# Fitting an antibody to a PemK family protein

How does one antibody surface grip exposed backbone, cover hydrophobic side chains and satisfy a cluster of carboxylates, all at once? Greasy groups gain from leaving water, whereas polar groups need partners in return. That was the problem posed by this site on a bacterial PemK family transcriptional regulator.

The target sequence: MRRGEVRWHTFAAPDKRRPVLILTRASAIGFLNTLTVAPITSTMRGIPSEVFLDRADGFPADCAVNLDHIQTVPKAHLGSLIASLSSERMMEVQRATSFALGFDSSLI

The starting antibody Fv: VH: QVQLQESGPGLVKPSQTLSLTCSFSGFSLSSGGYGLGWIRQPSGKGLEWLAYIYYLDYKFYNPSLKSRLTISKDTSKNQVSLKITSVTAADTAVYFCARVAYGYFDYWGQGTLVTVSS VL: DIQMTQSTSSLSASVGDRVTITCRASQRIGRQLAWYQQKPGKAVKLLIYYTSRLQSGVPSRFSGSGSGTDYTLTISSLQQEDFATYFCQQHLNYTATFGQGTKLEIK

Antibody residues carry HC or LC, for heavy or light chain, and are numbered sequentially along each chain; residues without a prefix belong to the target. Every structure and outcome here reflects how a structure prediction model saw the interface, and none was measured at the bench. Each variant was built on the current lead, initially the starting Fv.

## The light chain rim and the Pro48 patch

The first variant combined LC Arg31→Phe and LC Leu92→Phe. The old residues only grazed Ala56 and Arg95, respectively. Computed binding went down sharply, and the model could not place the antibody reliably. Such light contacts hardly explained this, although losing an arginine near the target's acidic residues may have mattered.

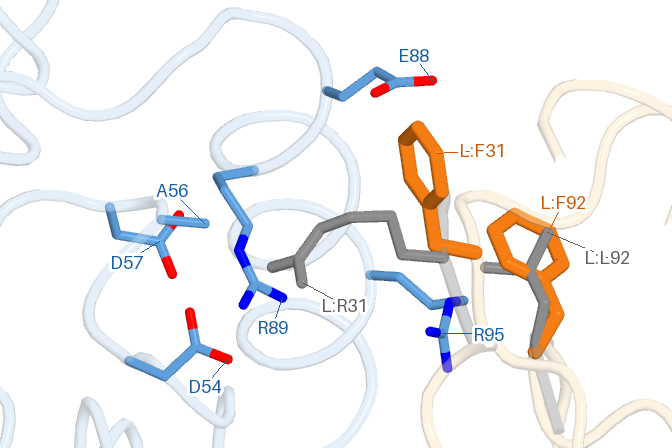
LC Arg31→Phe and LC Leu92→Phe near Ala56 and Arg95, with old side chains gray, new ones orange and target residues blue. Throughout, dashed lines are the polar contacts of just the one model drawn; the text follows the consensus of the predictions, so the two can differ.

Next came HC Phe60→Asp with LC Arg31→Leu. The phenylalanine had rested against Pro48 and Phe99, the arginine beside Ala56. The pair was predicted to diminish binding greatly, and no dependable complex emerged. Plausibly, a carboxylate was too costly to bury against those nonpolar rings.

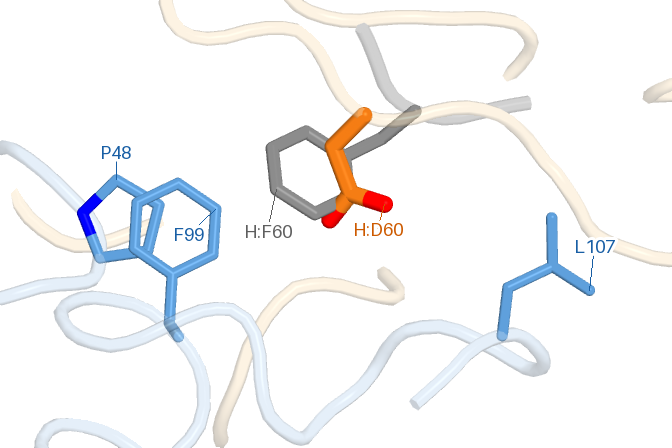
HC Phe60→Asp beside Pro48, Phe99 and Leu107.

HC Tyr54→Asp and HC Tyr55→Phe changed neighbours that both lay against Ile47, the former also covering Pro48. By the model, this variant was far less likely to bind, and its placement was uncertain. Trading a ring for a charge seemed a likelier cause than removing a hydroxyl.

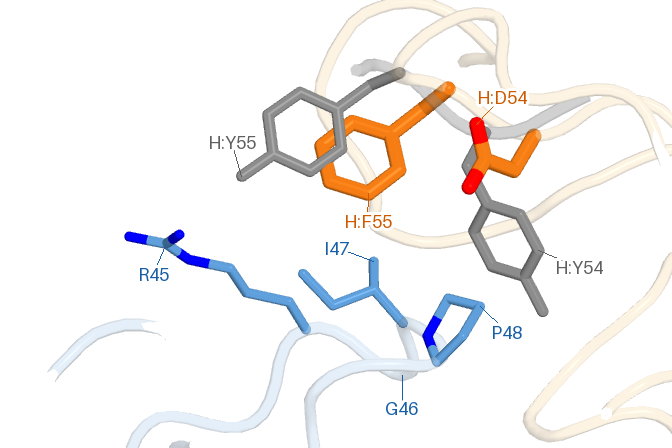
HC Tyr54→Asp and HC Tyr55→Phe along the target loop from Arg45 to Pro48.

HC Gly33→Asp was paired with LC Tyr94→Leu. The glycine had brushed Arg45; the tyrosine had touched Pro48 and Phe99 and hydrogen-bonded to the backbone of Pro48 and Arg95. These replacements were expected to hurt badly. No trustworthy structure resulted, perhaps because leucine lacked a flat aromatic face, or because the heavy chain loop needed glycine's flexibility.

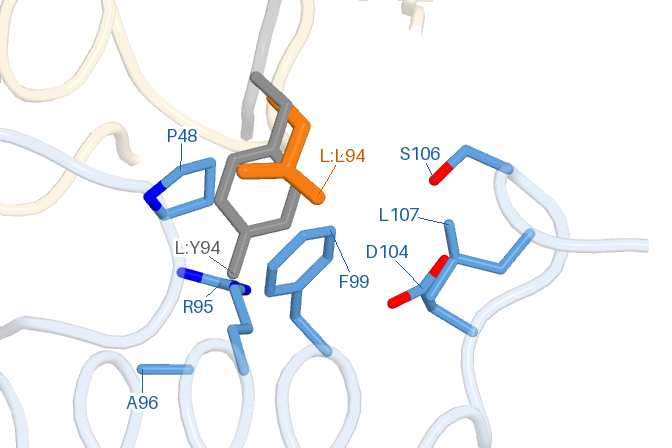
LC Tyr94→Leu among Pro48, Arg95 and Phe99.

HC Phe60→Ala and LC Arg31→Ser shortened the side chain on Pro48 and Phe99 and the one near Ala56. Computed binding went down, with no clear docking arrangement. Alanine probably left the hydrophobic patch uncovered, though serine may have shared the blame.

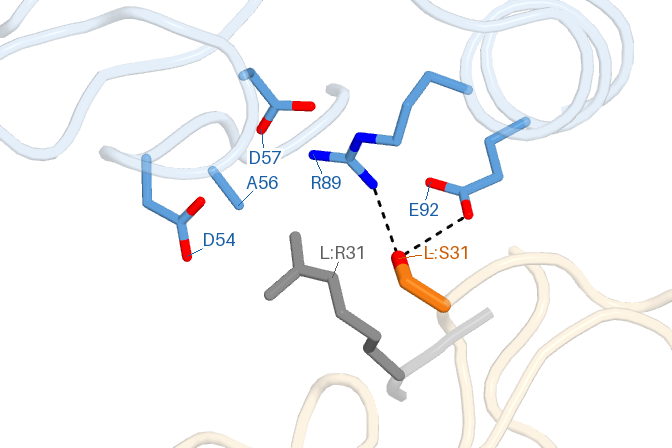
LC Arg31→Ser near Asp54, Ala56 and Asp57.

## Phe52 and the Arg45–Pro48 loop

Another variant joined HC Leu56→Arg, at the fringe of Ile47, with LC Tyr50→Lys, where the ring had leaned on Phe52. The model predicted a large loss of binding and offered no reliable geometry. Both replacements put charges beside hydrophobic side chains, a likely mismatch.

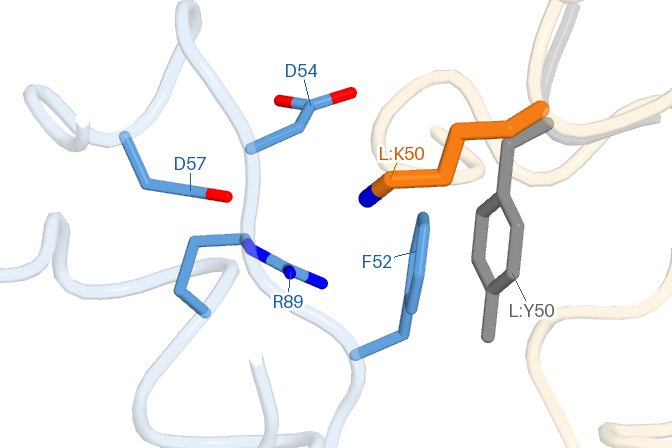
LC Tyr50→Lys with Phe52, Asp54 and Asp57.

What about removing only hydroxyls? LC Tyr50→Phe altered the ring on Phe52, and LC Tyr94→Phe the ring on Pro48 and Phe99 that hydrogen-bonded to target backbone. Together they were predicted to boost binding, and both entered the current lead. LC Phe50 stayed on Phe52, while LC Phe94 met Pro48 and Arg95. The contacts did not clearly explain the gain; perhaps the less polar rings were cheaper to bury.

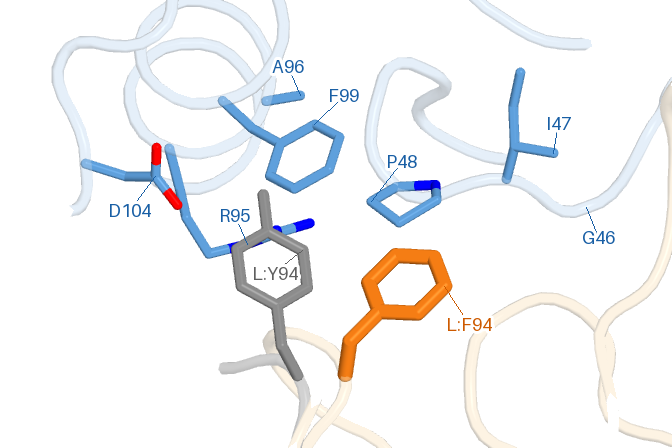
LC Tyr94→Phe near Pro48, Arg95 and Phe99.

HC Tyr34→Val came with LC Leu92→Ile. The tyrosine's backbone had hydrogen-bonded to that of Arg45, and the leucine by now sat against Glu92. Computed binding fell. HC Val34 merely skimmed Arg45, and LC Ile92 held no lasting contact. Side chains that branch close to the backbone may have shifted both loops.

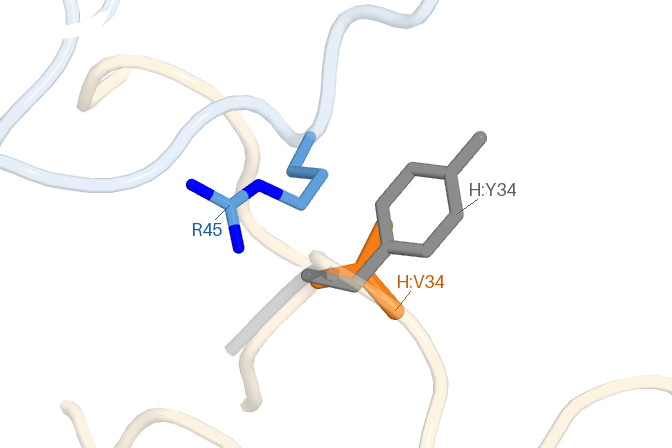
HC Tyr34→Val next to Arg45.

HC Tyr54→His and LC Arg31→Lys retained a ring at the position on Ile47 and Pro48, and a positive charge near Ala56. The variant was much less likely to bind, by the model, which settled on no convincing complex. Histidine may have been too small and polar, or lysine a poor substitute for arginine.

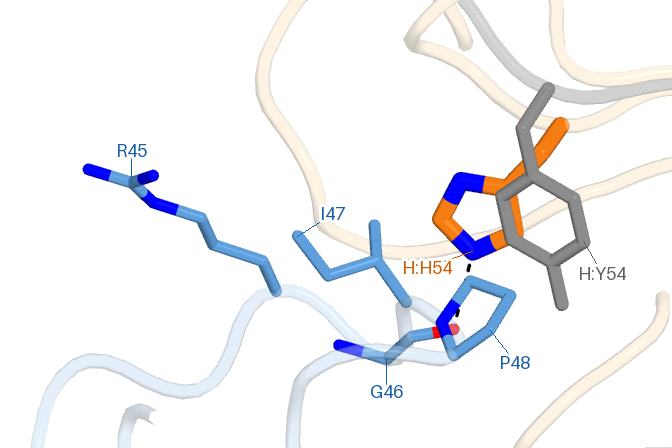
HC Tyr54→His beside Gly46, Ile47 and Pro48.

HC Tyr54→Ser was then tried with HC Tyr58→Phe. Both tyrosines had flanked Pro48, the former also touching Ile47 and the latter Phe99. Predicted binding dropped steeply, leaving the new contacts unresolved. The missing ring at HC position 54 was the natural suspect, though that replacement was not isolated.

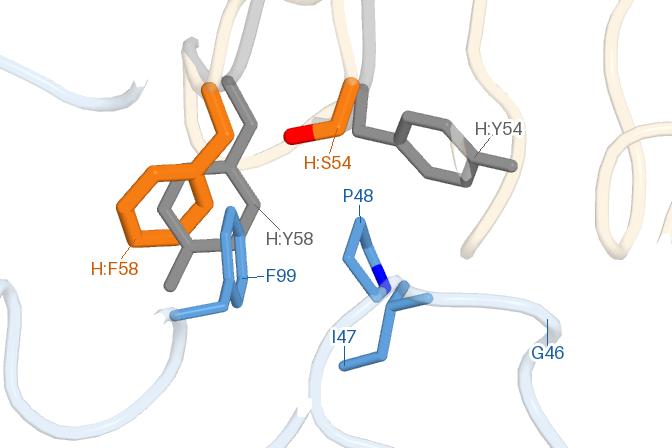
HC Tyr54→Ser and HC Tyr58→Phe around Ile47, Pro48 and Phe99.

## The acidic edge and the Gly46–Glu50 stretch

LC Arg53→Lys and LC Leu92→Tyr replaced a salt-bridge partner of Asp62 and a side chain resting on Glu92. Computed binding went up, and both were carried forward. LC Lys53 paired with Asp54 as well as Asp62, and lay against Phe52 and Asp54. LC Tyr92 contacted Glu92 and Arg95, with a backbone hydrogen bond to the latter, although LC Asn93 lost its packing there. Either replacement's wider reach could have supplied the gain.

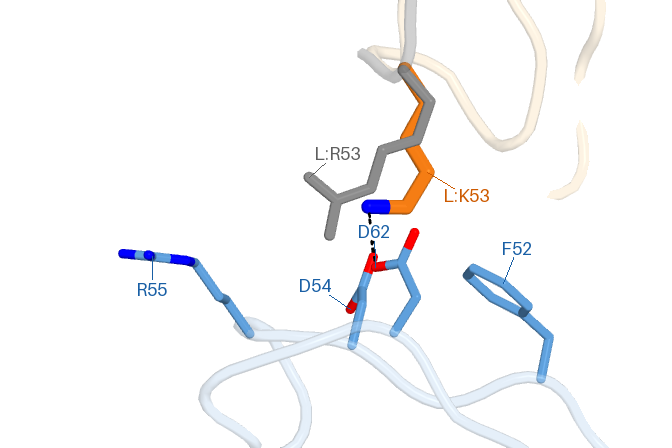
LC Arg53→Lys with Phe52, Asp54 and Asp62.

HC Tyr54→Ile, at the contact with Ile47 and Pro48, accompanied HC Tyr102→Lys. HC Tyr102 had nestled against Gly46, Glu50 and Phe52, hydrogen-bonding to Glu50 and, backbone to backbone, to Gly46. The combination was expected to hurt binding. HC Ile54 kept only Ile47, and HC Lys102 touched Met44 and Phe52 without those bonds. Elsewhere, Arg45's backbone bond moved from HC Tyr34 to HC Gly33, HC Phe60 left Phe99, and LC Tyr92 lost its bond to Arg95. New packing by HC Tyr55 and HC Tyr58 apparently could not compensate.

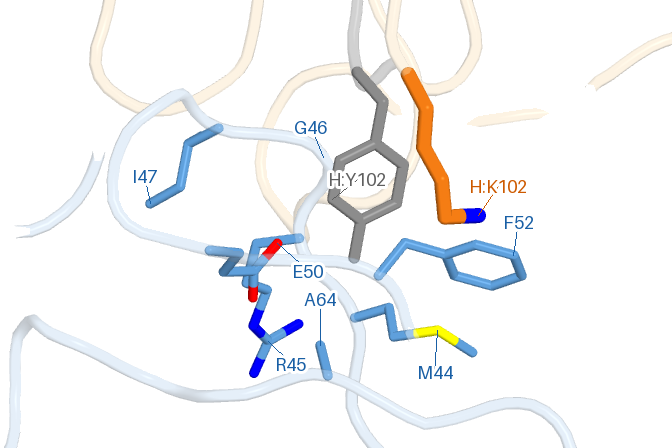
HC Tyr102→Lys among Met44, Gly46, Glu50 and Phe52.

HC Tyr54→Asp returned, this time with LC Asn93→Asp. The tyrosine had covered Ile47 and Pro48, while the asparagine scarcely reached Arg95. Computed binding plunged, and the antibody found no well-defined position. Both variants containing HC Asp54 had fared similarly, suggesting that charge suited this spot poorly.

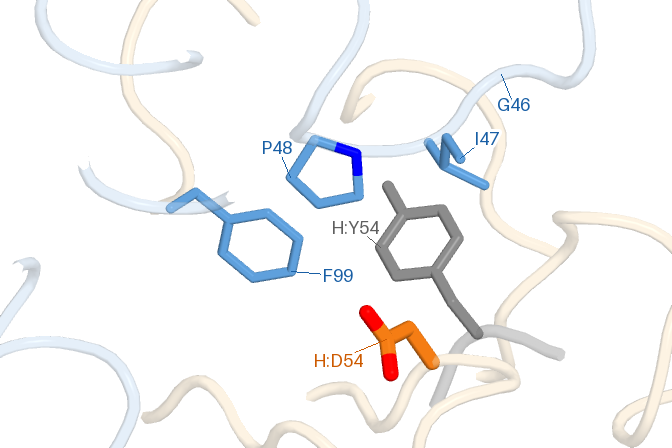
HC Tyr54→Asp near Ile47, Pro48 and Phe99.

HC Tyr55→Asp and HC Tyr102→Asp exchanged the ring on Ile47 and the ring spanning Gly46, Glu50 and Phe52. This was predicted to diminish binding severely, with no credible bound structure. Beyond the lost packing, HC Asp102 may have repelled Glu50.

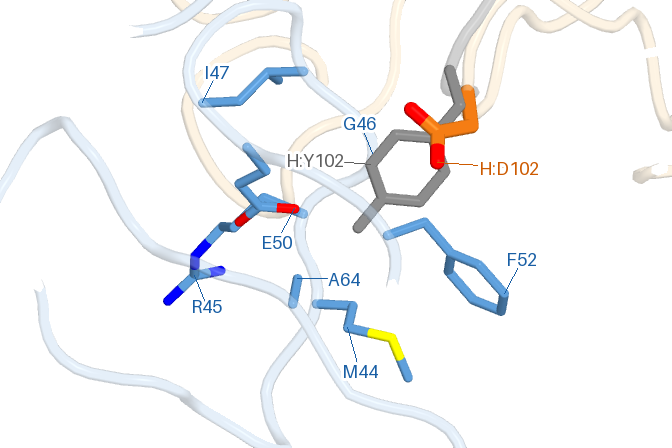
HC Tyr102→Asp, laid onto the earlier design's pose, near Gly46, Glu50 and Phe52.

## The helical face around Glu92 and Phe99

HC Phe60→Val was combined with LC Gly30→Asn. The phenylalanine had covered Pro48 and Phe99; the glycine had made glancing contact with Glu88 and Glu92. By the model, binding became less likely. LC Asn30 pressed against Glu92 and hydrogen-bonded to it, but HC Val60 had no consistent partner. The polar gain probably failed to repay the hydrophobic loss.

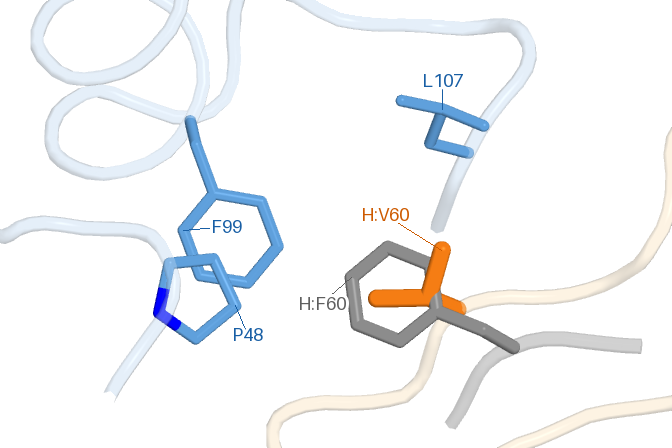
HC Phe60→Val opposite Pro48, Phe99 and Leu107.

LC Gln32→Tyr came with LC Phe94→Tyr, which restored the original residue. The glutamine had hydrogen-bonded to Glu92, and the phenylalanine by then touched Pro48, Arg95 and Phe99. The pair was expected to help binding, and both joined the current lead. LC Tyr32 kept the Glu92 bond and added packing. LC Tyr94 met Pro48, Phe99 and Leu107 and now hydrogen-bonded to Asp104. LC Arg31 gained salt bridges to Asp54 and Asp57, and HC Tyr55 reached Arg45, while LC Lys53 lost packing on Asp54 and LC Tyr92 on Glu92. The new polar partners may explain the gain, suggesting that a hydroxyl's worth depends on its surroundings.

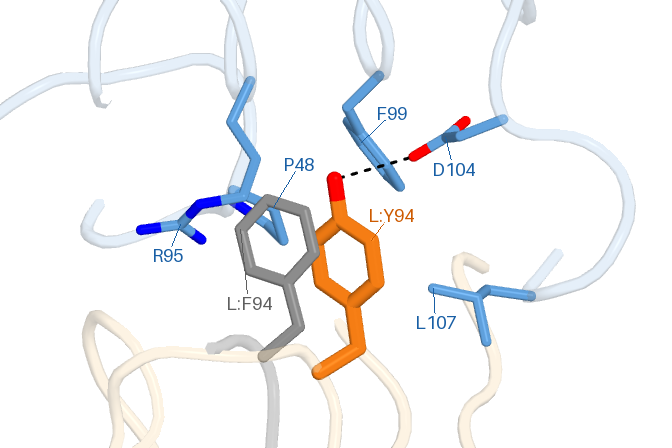
LC Phe94→Tyr among Pro48, Phe99, Asp104 and Leu107.

## The whole interface

That variant was the best overall, with a confidently modelled interface and computed binding far above the start. It differed from the starting Fv by LC Gln32→Tyr, LC Tyr50→Phe, LC Arg53→Lys and LC Leu92→Tyr.

Its sequence: VH: QVQLQESGPGLVKPSQTLSLTCSFSGFSLSSGGYGLGWIRQPSGKGLEWLAYIYYLDYKFYNPSLKSRLTISKDTSKNQVSLKITSVTAADTAVYFCARVAYGYFDYWGQGTLVTVSS VL: DIQMTQSTSSLSASVGDRVTITCRASQRIGRYLAWYQQKPGKAVKLLIYFTSKLQSGVPSRFSGSGSGTDYTLTISSLQQEDFATYFCQQHYNYTATFGQGTKLEIK

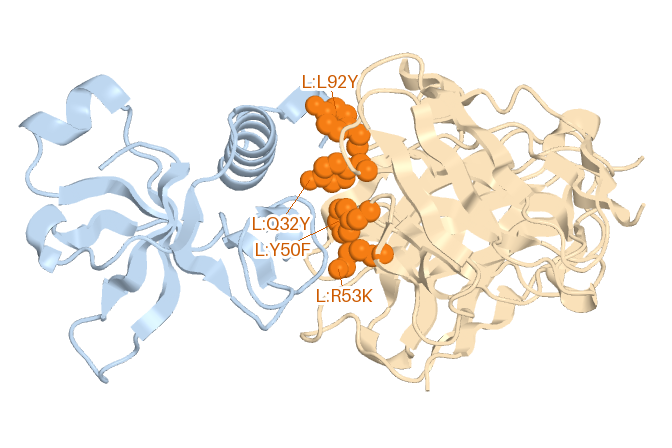
The final complex, with the target pale blue, the antibody pale orange and side chains that differ from the start as orange spheres.

So what did this target want? Replacements always came in pairs, so lessons about single positions remain inferences. The predictions favored large aromatic side chains over Ile47, Pro48 and Phe99, supplied by HC Tyr54, HC Tyr55, HC Tyr58, HC Phe60 and tyrosine or phenylalanine at LC position 94. They also favored keeping HC Tyr34 and HC Tyr102 on the backbone of Arg45 and Gly46, with the latter bonding to Glu50.

Around that core, the model preferred LC Phe50 on Phe52, LC Tyr32 and LC Tyr92 against Glu92 and Arg95, and the positive charges of LC Arg31 and LC Lys53 facing Asp54, Asp57 and Asp62. The replacements to avoid were those that traded an interface tyrosine or phenylalanine for something smaller, aliphatic or charged: every variant that did so was predicted to bind less well.